Target, Immunity protein 22 from Bacillota: MKTYYVWIGTFEECDFEEYWDNETYENETELWKKGQRAKPGEDLKCGFCKEMGLEEFDKKDFWFSVRTSLCNTRELAKDYIADLDEFERKCKEKGILEGNVIWGVSVDDFPDLEPEACGSMAYVGEVEC

Starting nanobody, numbered sequentially along the chain: QLQLVESGGGLVQAGGSMRLSCAASGTVSEYAVGWHRQAPGKQRELVARIFFEYTKYDDSVKGRFTISRDNTKNTVYLQMNSLKVEDTAVYYCAAMALVYRPGTGDGGAYWGQGTQVTVSS

The predicted pose of the binder on its target:
Amino acid sequence: MKTYYVWIGTFEECDFEEYWDNETYENETELWKKGQRAKPGEDLKCGFCKEMGLEEFDKKDFWFSVRTSLCNTRELAKDYIADLDEFERKCKEKGILEGNVIWGVSVDDFPDLEPEACGSMAYVGEVEC
Amino acid sequence: QLQLVESGGGLVQAGGSMRLSCAASGTVSEYAVGWHRQAPGKQRELVARIFFEYTKYDDSVKGRFTISRDNTKNTVYLQMNSLKVEDTAVYYCAAMALVYRPGTGDGGAYWGQGTQVTVSS
């Protein structure tokens, strides 16, 4: 089992791709390091990297689920979280009742993140998955 | 693993029309699918995206481009009308997984190889 920082959010339509997919910034950074392109601006980062102050993260470091409509927290978490009863309790304590996106990032790979700095999603806590 | 193949690009005169196709090796109804473009020396930009029944367009193409999906053919289309020289770019189809987990063989996002669209004046 691994521990993840977990957020729940609401994204209209498929805008969540712009939040997590940092590939364009990372590719332009590689071209800049090779002398082939100008240094990419911070505007090119995905939303998560902008909010967390990250340059990159690996696909092995996260998981997510996106739904077409709002779901309760248990339904969002069911395929990722080991203890759904505890997860729901954590959500209720923070007033998080529903969303259409759940997003997890590895604590071991990002031990110094400030997960409460995320303005786009509601932070639930560190959760075993 | 989802594979995407773009087709339909080529040379067209300004004011003309063209339809791009993005054929997928599997079911695309469970993906958010978008068309992106990259002009020479510029950053790749989103042109249009379809997510179930919802569509989104960049302001520069609204009213001229239409994205659609045929789930029975696992194909997404970009109908481009009233083409302008500034629409010249390589157009990429991309599909974002709605559910992603490391180690499942799902890559989170899948990109095609691109198809060239050149609009001449």
């Amino acid at each position: 089992m691994k521990t993840y920082y977990v957020w729940i959010g609401t994204f209209e339509e498929c805008d969540f791709e712009e939040y997590w997919d940092n590939e364009t910034y990372e590719n332009e950074t590689e071209l800049w390091k090779k002398g082939q392109r100008a240094k990419p601006g911070e505007d090119l980062k995905c939303g998560f990297c902008k909010e967390m102050g990250l340059e990159e993260f690996d696909k092995k470091d996260f998981w997510f689920s996106v739904r077409t409509s709002l779901c309760n927290t248990r339904e969002l978490a069911k395929d990722y979280i080991a203890d759904l009863d505890e997860f729901e309790r954590k959500c209720k304590e923070k007033g998080i009742l529903e969303g259409n996106v759940i997003w997890g990032v590895s604590v071991d790979d990002f031990p110094d993140l400030e997960p409460e700095a995320c303005g786009s999603m509601a932070y639930v806590g560190e959760v075993e998955c | 693993q989802l594979q995407l193949v773009e087709s339909g690009g080529g040379l067209v005169q300004a004011g003309g029309s063209m339809r791009l196709s993005c054929a997928a090796s599997g079911t695309v109804s469970e993906y958010a699918v978008g068309w992106h473009r990259q002009a020479p020396g510029k950053q790749r930009e989103l042109v249009a995206r379809i997510f179930f029944e919802y569509t989104k367009y960049d302001d520069s193409v609204k009213g001229r481009f239409t994205i659609s999906r045929d789930n029975t053919k696992n194909t997404v289309y970009l109908q481009m009308n009233s083409l302008k020289v500034e629409d010249t770019a390589v157009y990429y189809c991309a599909a974002m997984a709605l559910v992603y987990r490391p180690g499942t063989g799902d890559g989170g996002a899948y990109w095609g190889q691109g198809t060239q669209v050149t609009v001449s004046s």

All structures and binding outcomes here were computed predictions, and none was measured in an experiment.

## Mutant 1: L98F, G107F

With L98F and G107F in CDR3, the nanobody was expected to be a weaker binder. Its Leu98 had paired backbones with target Val66, and its Gly107 backbone had hydrogen-bonded to target Lys59. The mutant could not be placed reliably on the target, and neither mutation could be blamed separately. The starting design remained the parent sequence.

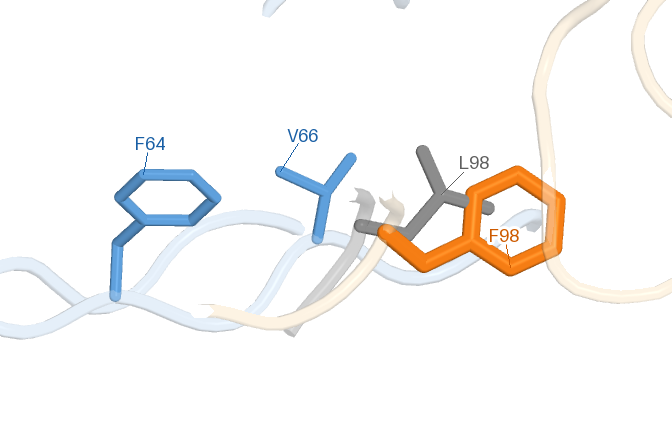
L98F beside target Phe64 and Val66, with the old side chain gray, the new one orange and target residues blue. Here and below, any dashes link polar atoms that lie close in one sampled model; the text follows the consensus of the predictions, so the two can differ.

## Mutant 2: V99N

V99N in CDR3 was expected to give a stronger binder, and this mutant became the parent sequence. Binder Val99 had only grazed target Phe64, Ser65 and Tyr80, whereas asparagine hydrogen-bonded to Ser65. A polar amide probably suited the hydroxyl on this target strand better than valine's methyl groups did.

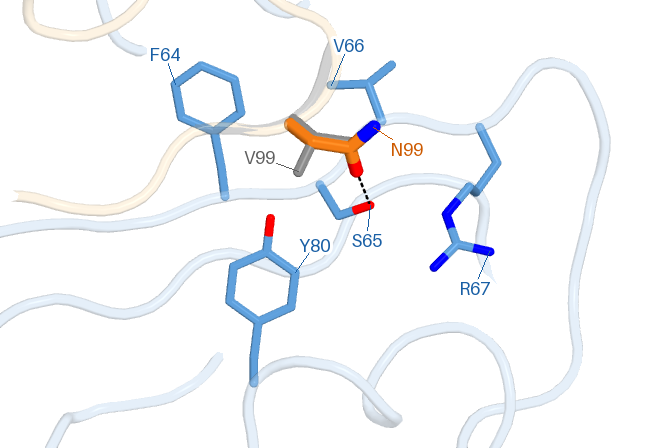
V99N with target Phe64, Ser65 and Tyr80.

## Mutant 3: G107W

The CDR3 mutation G107W made for a weaker predicted binder and was dropped. Tryptophan rested against target Trp20 and Lys59, which glycine had only brushed. However, binder Gln43, Phe51 and Lys56 lost their packing against target Leu44, Cys14 and Asp15, respectively. Accommodating the large ring may have disturbed the fit elsewhere.

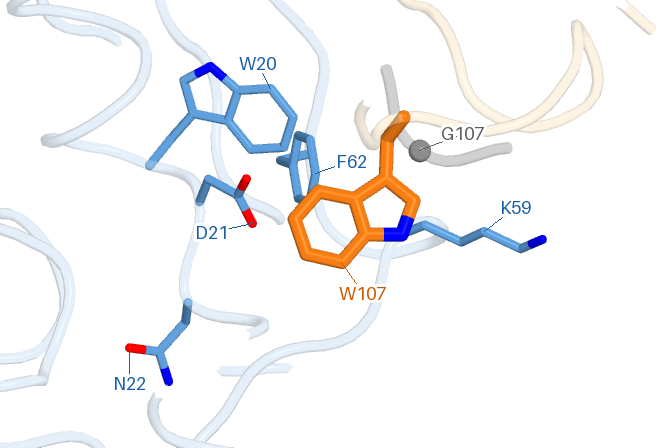
G107W with target Trp20, Lys59 and Phe62.

## Mutant 4: R101V, P102F

Together, R101V and P102F in CDR3 were expected to produce a much weaker binder, and neither was kept. Binder Arg101 had hydrogen-bonded to the backbone of target Asp79 and lain against Tyr80, while binder Pro102 had met target Lys60, Phe62 and Trp63. No dependable complex emerged. Loss of arginine's hydrogen bond or proline's rigidity could each have contributed.

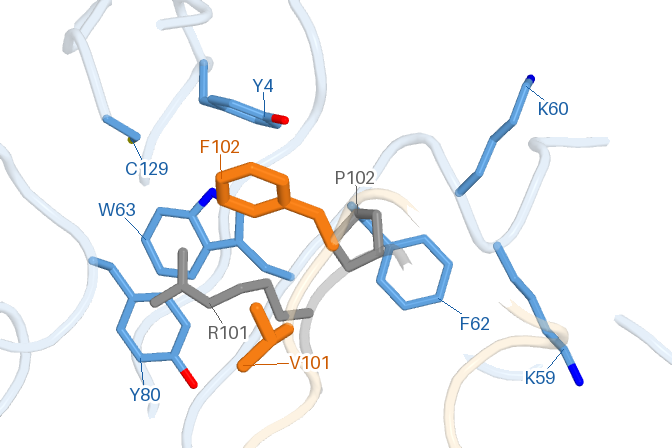
R101V and P102F with target Lys60, Phe62, Trp63 and Tyr80.

## Mutant 5: F51V

The CDR2 mutant F51V was expected to be a much stronger binder and took over as the parent sequence. Phenylalanine had contacted target Cys14, Arg67 and Thr68, while valine only skimmed Glu13, Cys14 and Glu17. Meanwhile, binder Ala32, Phe52 and Tyr54 gained contacts with target Glu17, Arg67 and Glu13, respectively. Removing the ring probably let these neighbors settle closer.

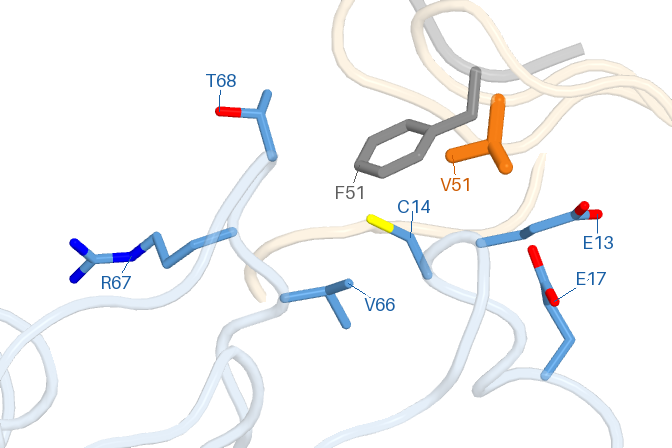
F51V with target Glu13, Cys14, Glu17, Arg67 and Thr68.

## Mutant 6: A32G, V51L

Combining A32G in CDR1 with V51L in CDR2 gave a much weaker predicted binder, so the parent sequence stood. Glycine retained little of alanine's contact with target Glu17, and leucine scarcely reached target Cys14. Binder Phe52 also lost target Arg67. Renewed bulk at position 51 or the missing methyl at 32 might have been responsible.

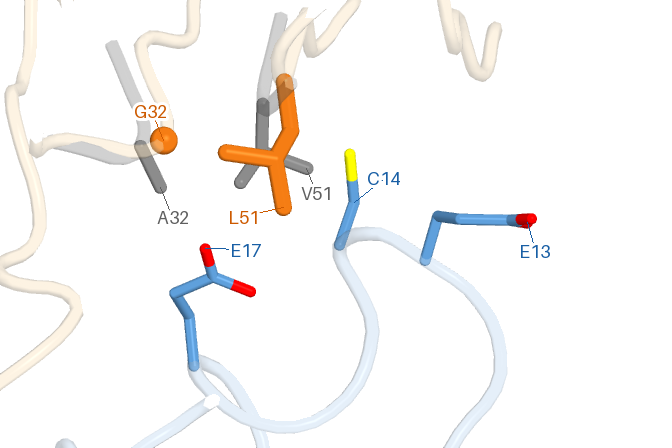
A32G and V51L with target Glu13, Cys14 and Glu17.

## Mutant 7: V51D

V51D in CDR2 was expected to make a much weaker binder and was discarded. Aspartate found no stable partner, and the nanobody shifted. Its Ala32, Gln43 and Phe52 lost contacts, although its Asp106 backbone gained a hydrogen bond to target Lys59. The new negative charge was probably repelled by target Glu13 and Glu17, which had bordered the valine.

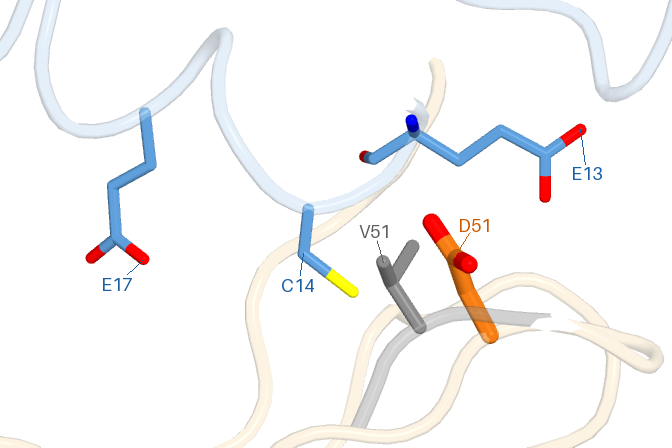
V51D with target Glu13, Cys14 and Glu17.

## Mutant 8: G108P, A109R

With G108P and A109R in CDR3, a stronger binder was expected, and both entered the parent sequence. The old residues had made only glancing contacts. Binder Pro108 now nestled against target Trp20, Lys59, Phe62 and Phe64, and binder Arg109 formed salt bridges with target Glu17 and Asp21. Filling an aromatic patch and pairing opposite charges were both plausible benefits, but neither mutation was tried alone.

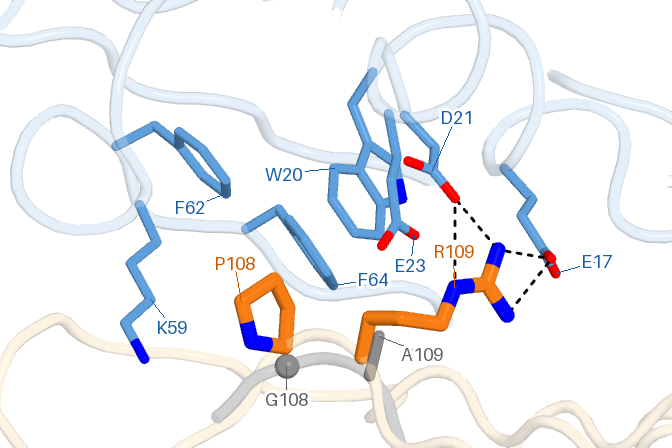
G108P and A109R with target Glu17, Trp20, Asp21, Lys59, Phe62 and Phe64.

## Mutant 9: A32V

A32V in CDR1 left predicted binding about the same and was not adopted. In this parent sequence, alanine lay only loosely against target Glu17. Valine reached target Cys14 and binder Arg49 gained a salt bridge to target Asp15, but binder Phe52 lost target Val66. These changes may have offset one another.

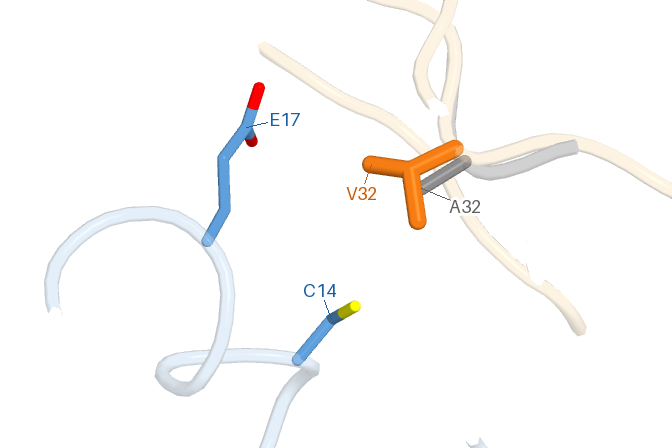
A32V with target Cys14 and Glu17.

## Mutant 10: N99D

The CDR3 mutant N99D was expected to bind about as well as the parent sequence, which was retained. Aspartate preserved the hydrogen bond to target Ser65 and added one to Tyr80, while CDR2 contacts around target Cys14 rearranged. The extra bond brought no evident gain, perhaps because a carboxylate is costly to remove from water.

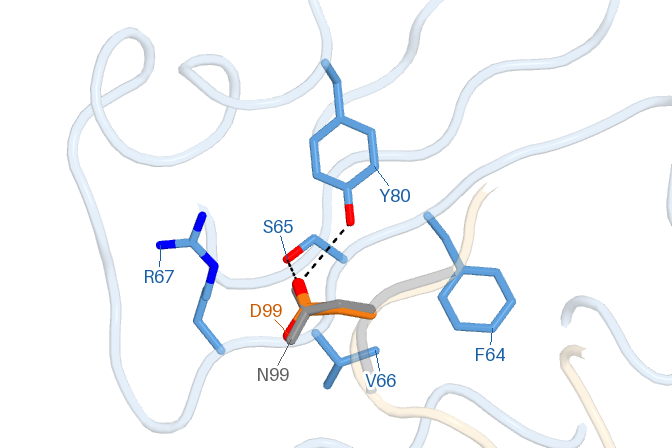
N99D with target Ser65, Arg67 and Tyr80.

## Mutant 11: V51A

After V51A in CDR2, neither a stronger nor a weaker binder was expected, and valine stayed. Alanine maintained the contact that valine now made with target Cys14. A small nonpolar side chain thus seemed sufficient here.

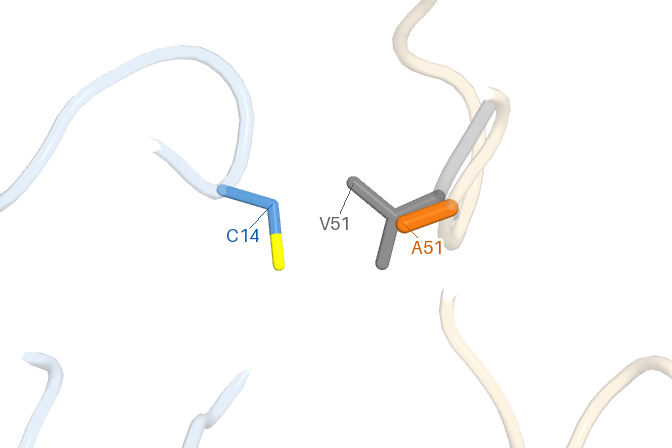
V51A with target Cys14.

## Mutant 12: F52M

F52M in CDR2 made little difference to predicted binding and was not carried forward. Phenylalanine had spanned target Val66, Arg67 and Thr68, of which methionine kept only Thr68. A new hydrogen bond from the backbone of binder Tyr100 to target Tyr80 may have compensated.

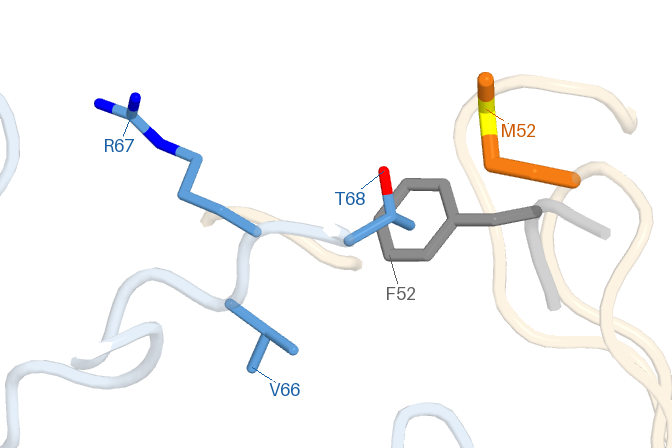
F52M with target Val66, Arg67 and Thr68.

## Mutant 13: L98P, R101A

Carrying L98P and R101A in CDR3, this mutant was expected to be a much weaker binder and was set aside. Its position on the target was too uncertain to interpret. Proline lacks a backbone NH and could have disrupted pairing with target Val66, while alanine could hardly reproduce arginine's reach to target Asp79 and Tyr80. Their separate costs remained unknown.

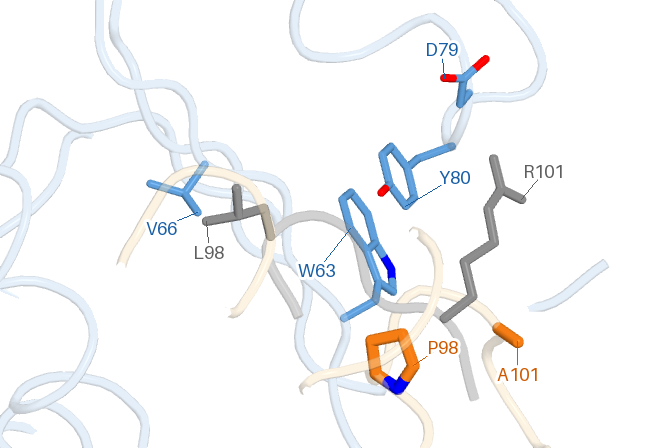
L98P and R101A with target Val66, Asp79 and Tyr80.

## Mutant 14: L98F

On its own, L98F in CDR3 was expected to give a comparable binder, so leucine remained. Phenylalanine kept both the backbone hydrogen bond and the packing with target Val66. This suggested that G107F had been the liability in mutant 1, although the parent sequence had changed since then.

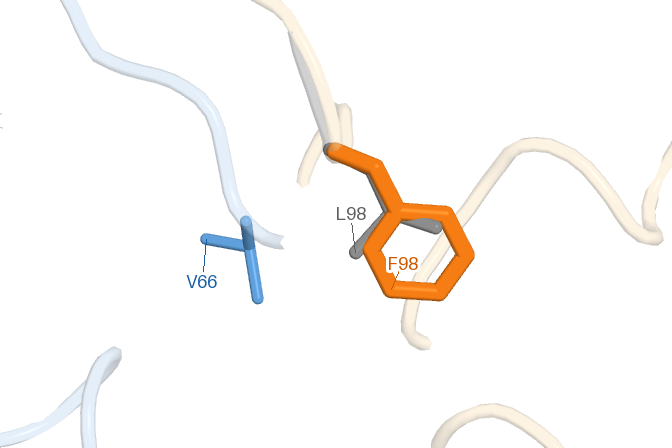
L98F with target Val66.

## Mutant 15: Y100Q

Y100Q in CDR3 yielded a weaker predicted binder and was rejected. Tyrosine had hydrogen-bonded to the backbone of target Lys59 and lain across Lys59, Phe62 and Phe64. Glutamine kept the Phe64 contacts and bonded to the Phe62 backbone, but covered less of this patch. Binder Arg49 also lost its bonds to target Cys14 and Glu18 while gaining a salt bridge to Asp15. The aromatic ring probably supplied packing that a flexible amide could not.

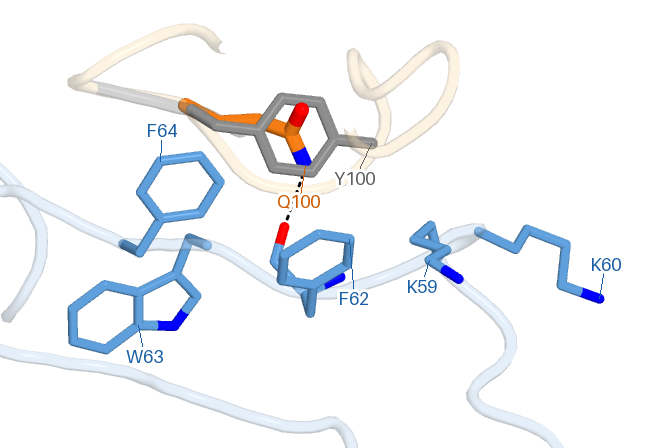
Y100Q with target Lys59, Phe62 and Phe64.

## Mutant 16: N99H

With N99H in CDR3, expected binding was essentially unchanged, and asparagine was kept. Histidine also hydrogen-bonded to target Ser65, as asparagine and aspartate had. That shared ability seemed to matter more than the side chain's exact shape.

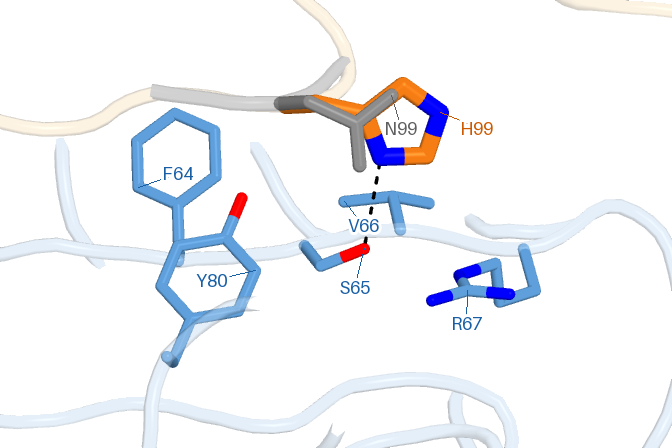
N99H with target Phe64, Ser65 and Tyr80.

## The resulting design

The best design combined F51V, V99N, G108P and A109R. It was expected to be a much stronger binder than the starting nanobody, and its interface was predicted with confidence.

Final sequence: QLQLVESGGGLVQAGGSMRLSCAASGTVSEYAVGWHRQAPGKQRELVARIVFEYTKYDDSVKGRFTISRDNTKNTVYLQMNSLKVEDTAVYYCAAMALNYRPGTGDGPRYWGQGTQVTVSS

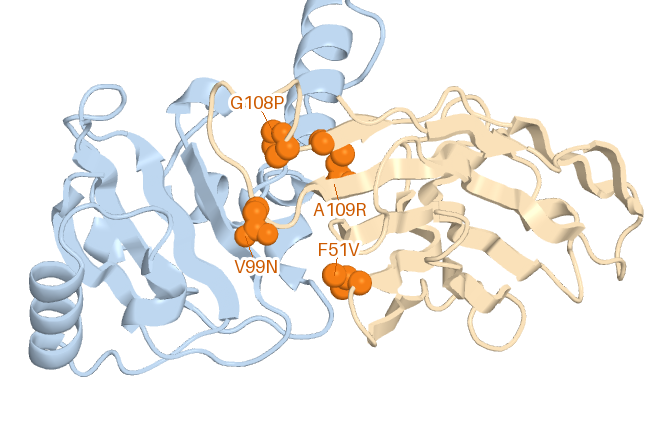
The whole final complex, with the target pale blue, the binder pale orange and side chains that differ from the start as orange spheres.

## What the predictions favored

The predictions favored a CDR3 lying along the target strand from Phe62 to Val66, with binder positions 98 and 100 making backbone hydrogen bonds. In the binder, they favored leucine or phenylalanine at 98, a partner for target Ser65 at 99, and tyrosine over glutamine at 100. Binder Arg101 and Pro102 were best retained together. Binder Pro108 and Arg109 helped as a pair, meeting the aromatic patch around target Trp20 and the target's acidic Glu17 and Asp21.

In CDR2, position 51 did best with small nonpolar valine or alanine, while 52 accepted phenylalanine or methionine. Binder Arg49 and Lys56 supplied positive charge to the target's acidic helix, although neither was varied.

The predictions argued against phenylalanine or aspartate at binder position 51 and a bulky aromatic at 107. Glycine at 32, leucine at 51, proline at 98 and replacements for the binder's Arg101 or Pro102 also looked best avoided, though that evidence came only from double mutants.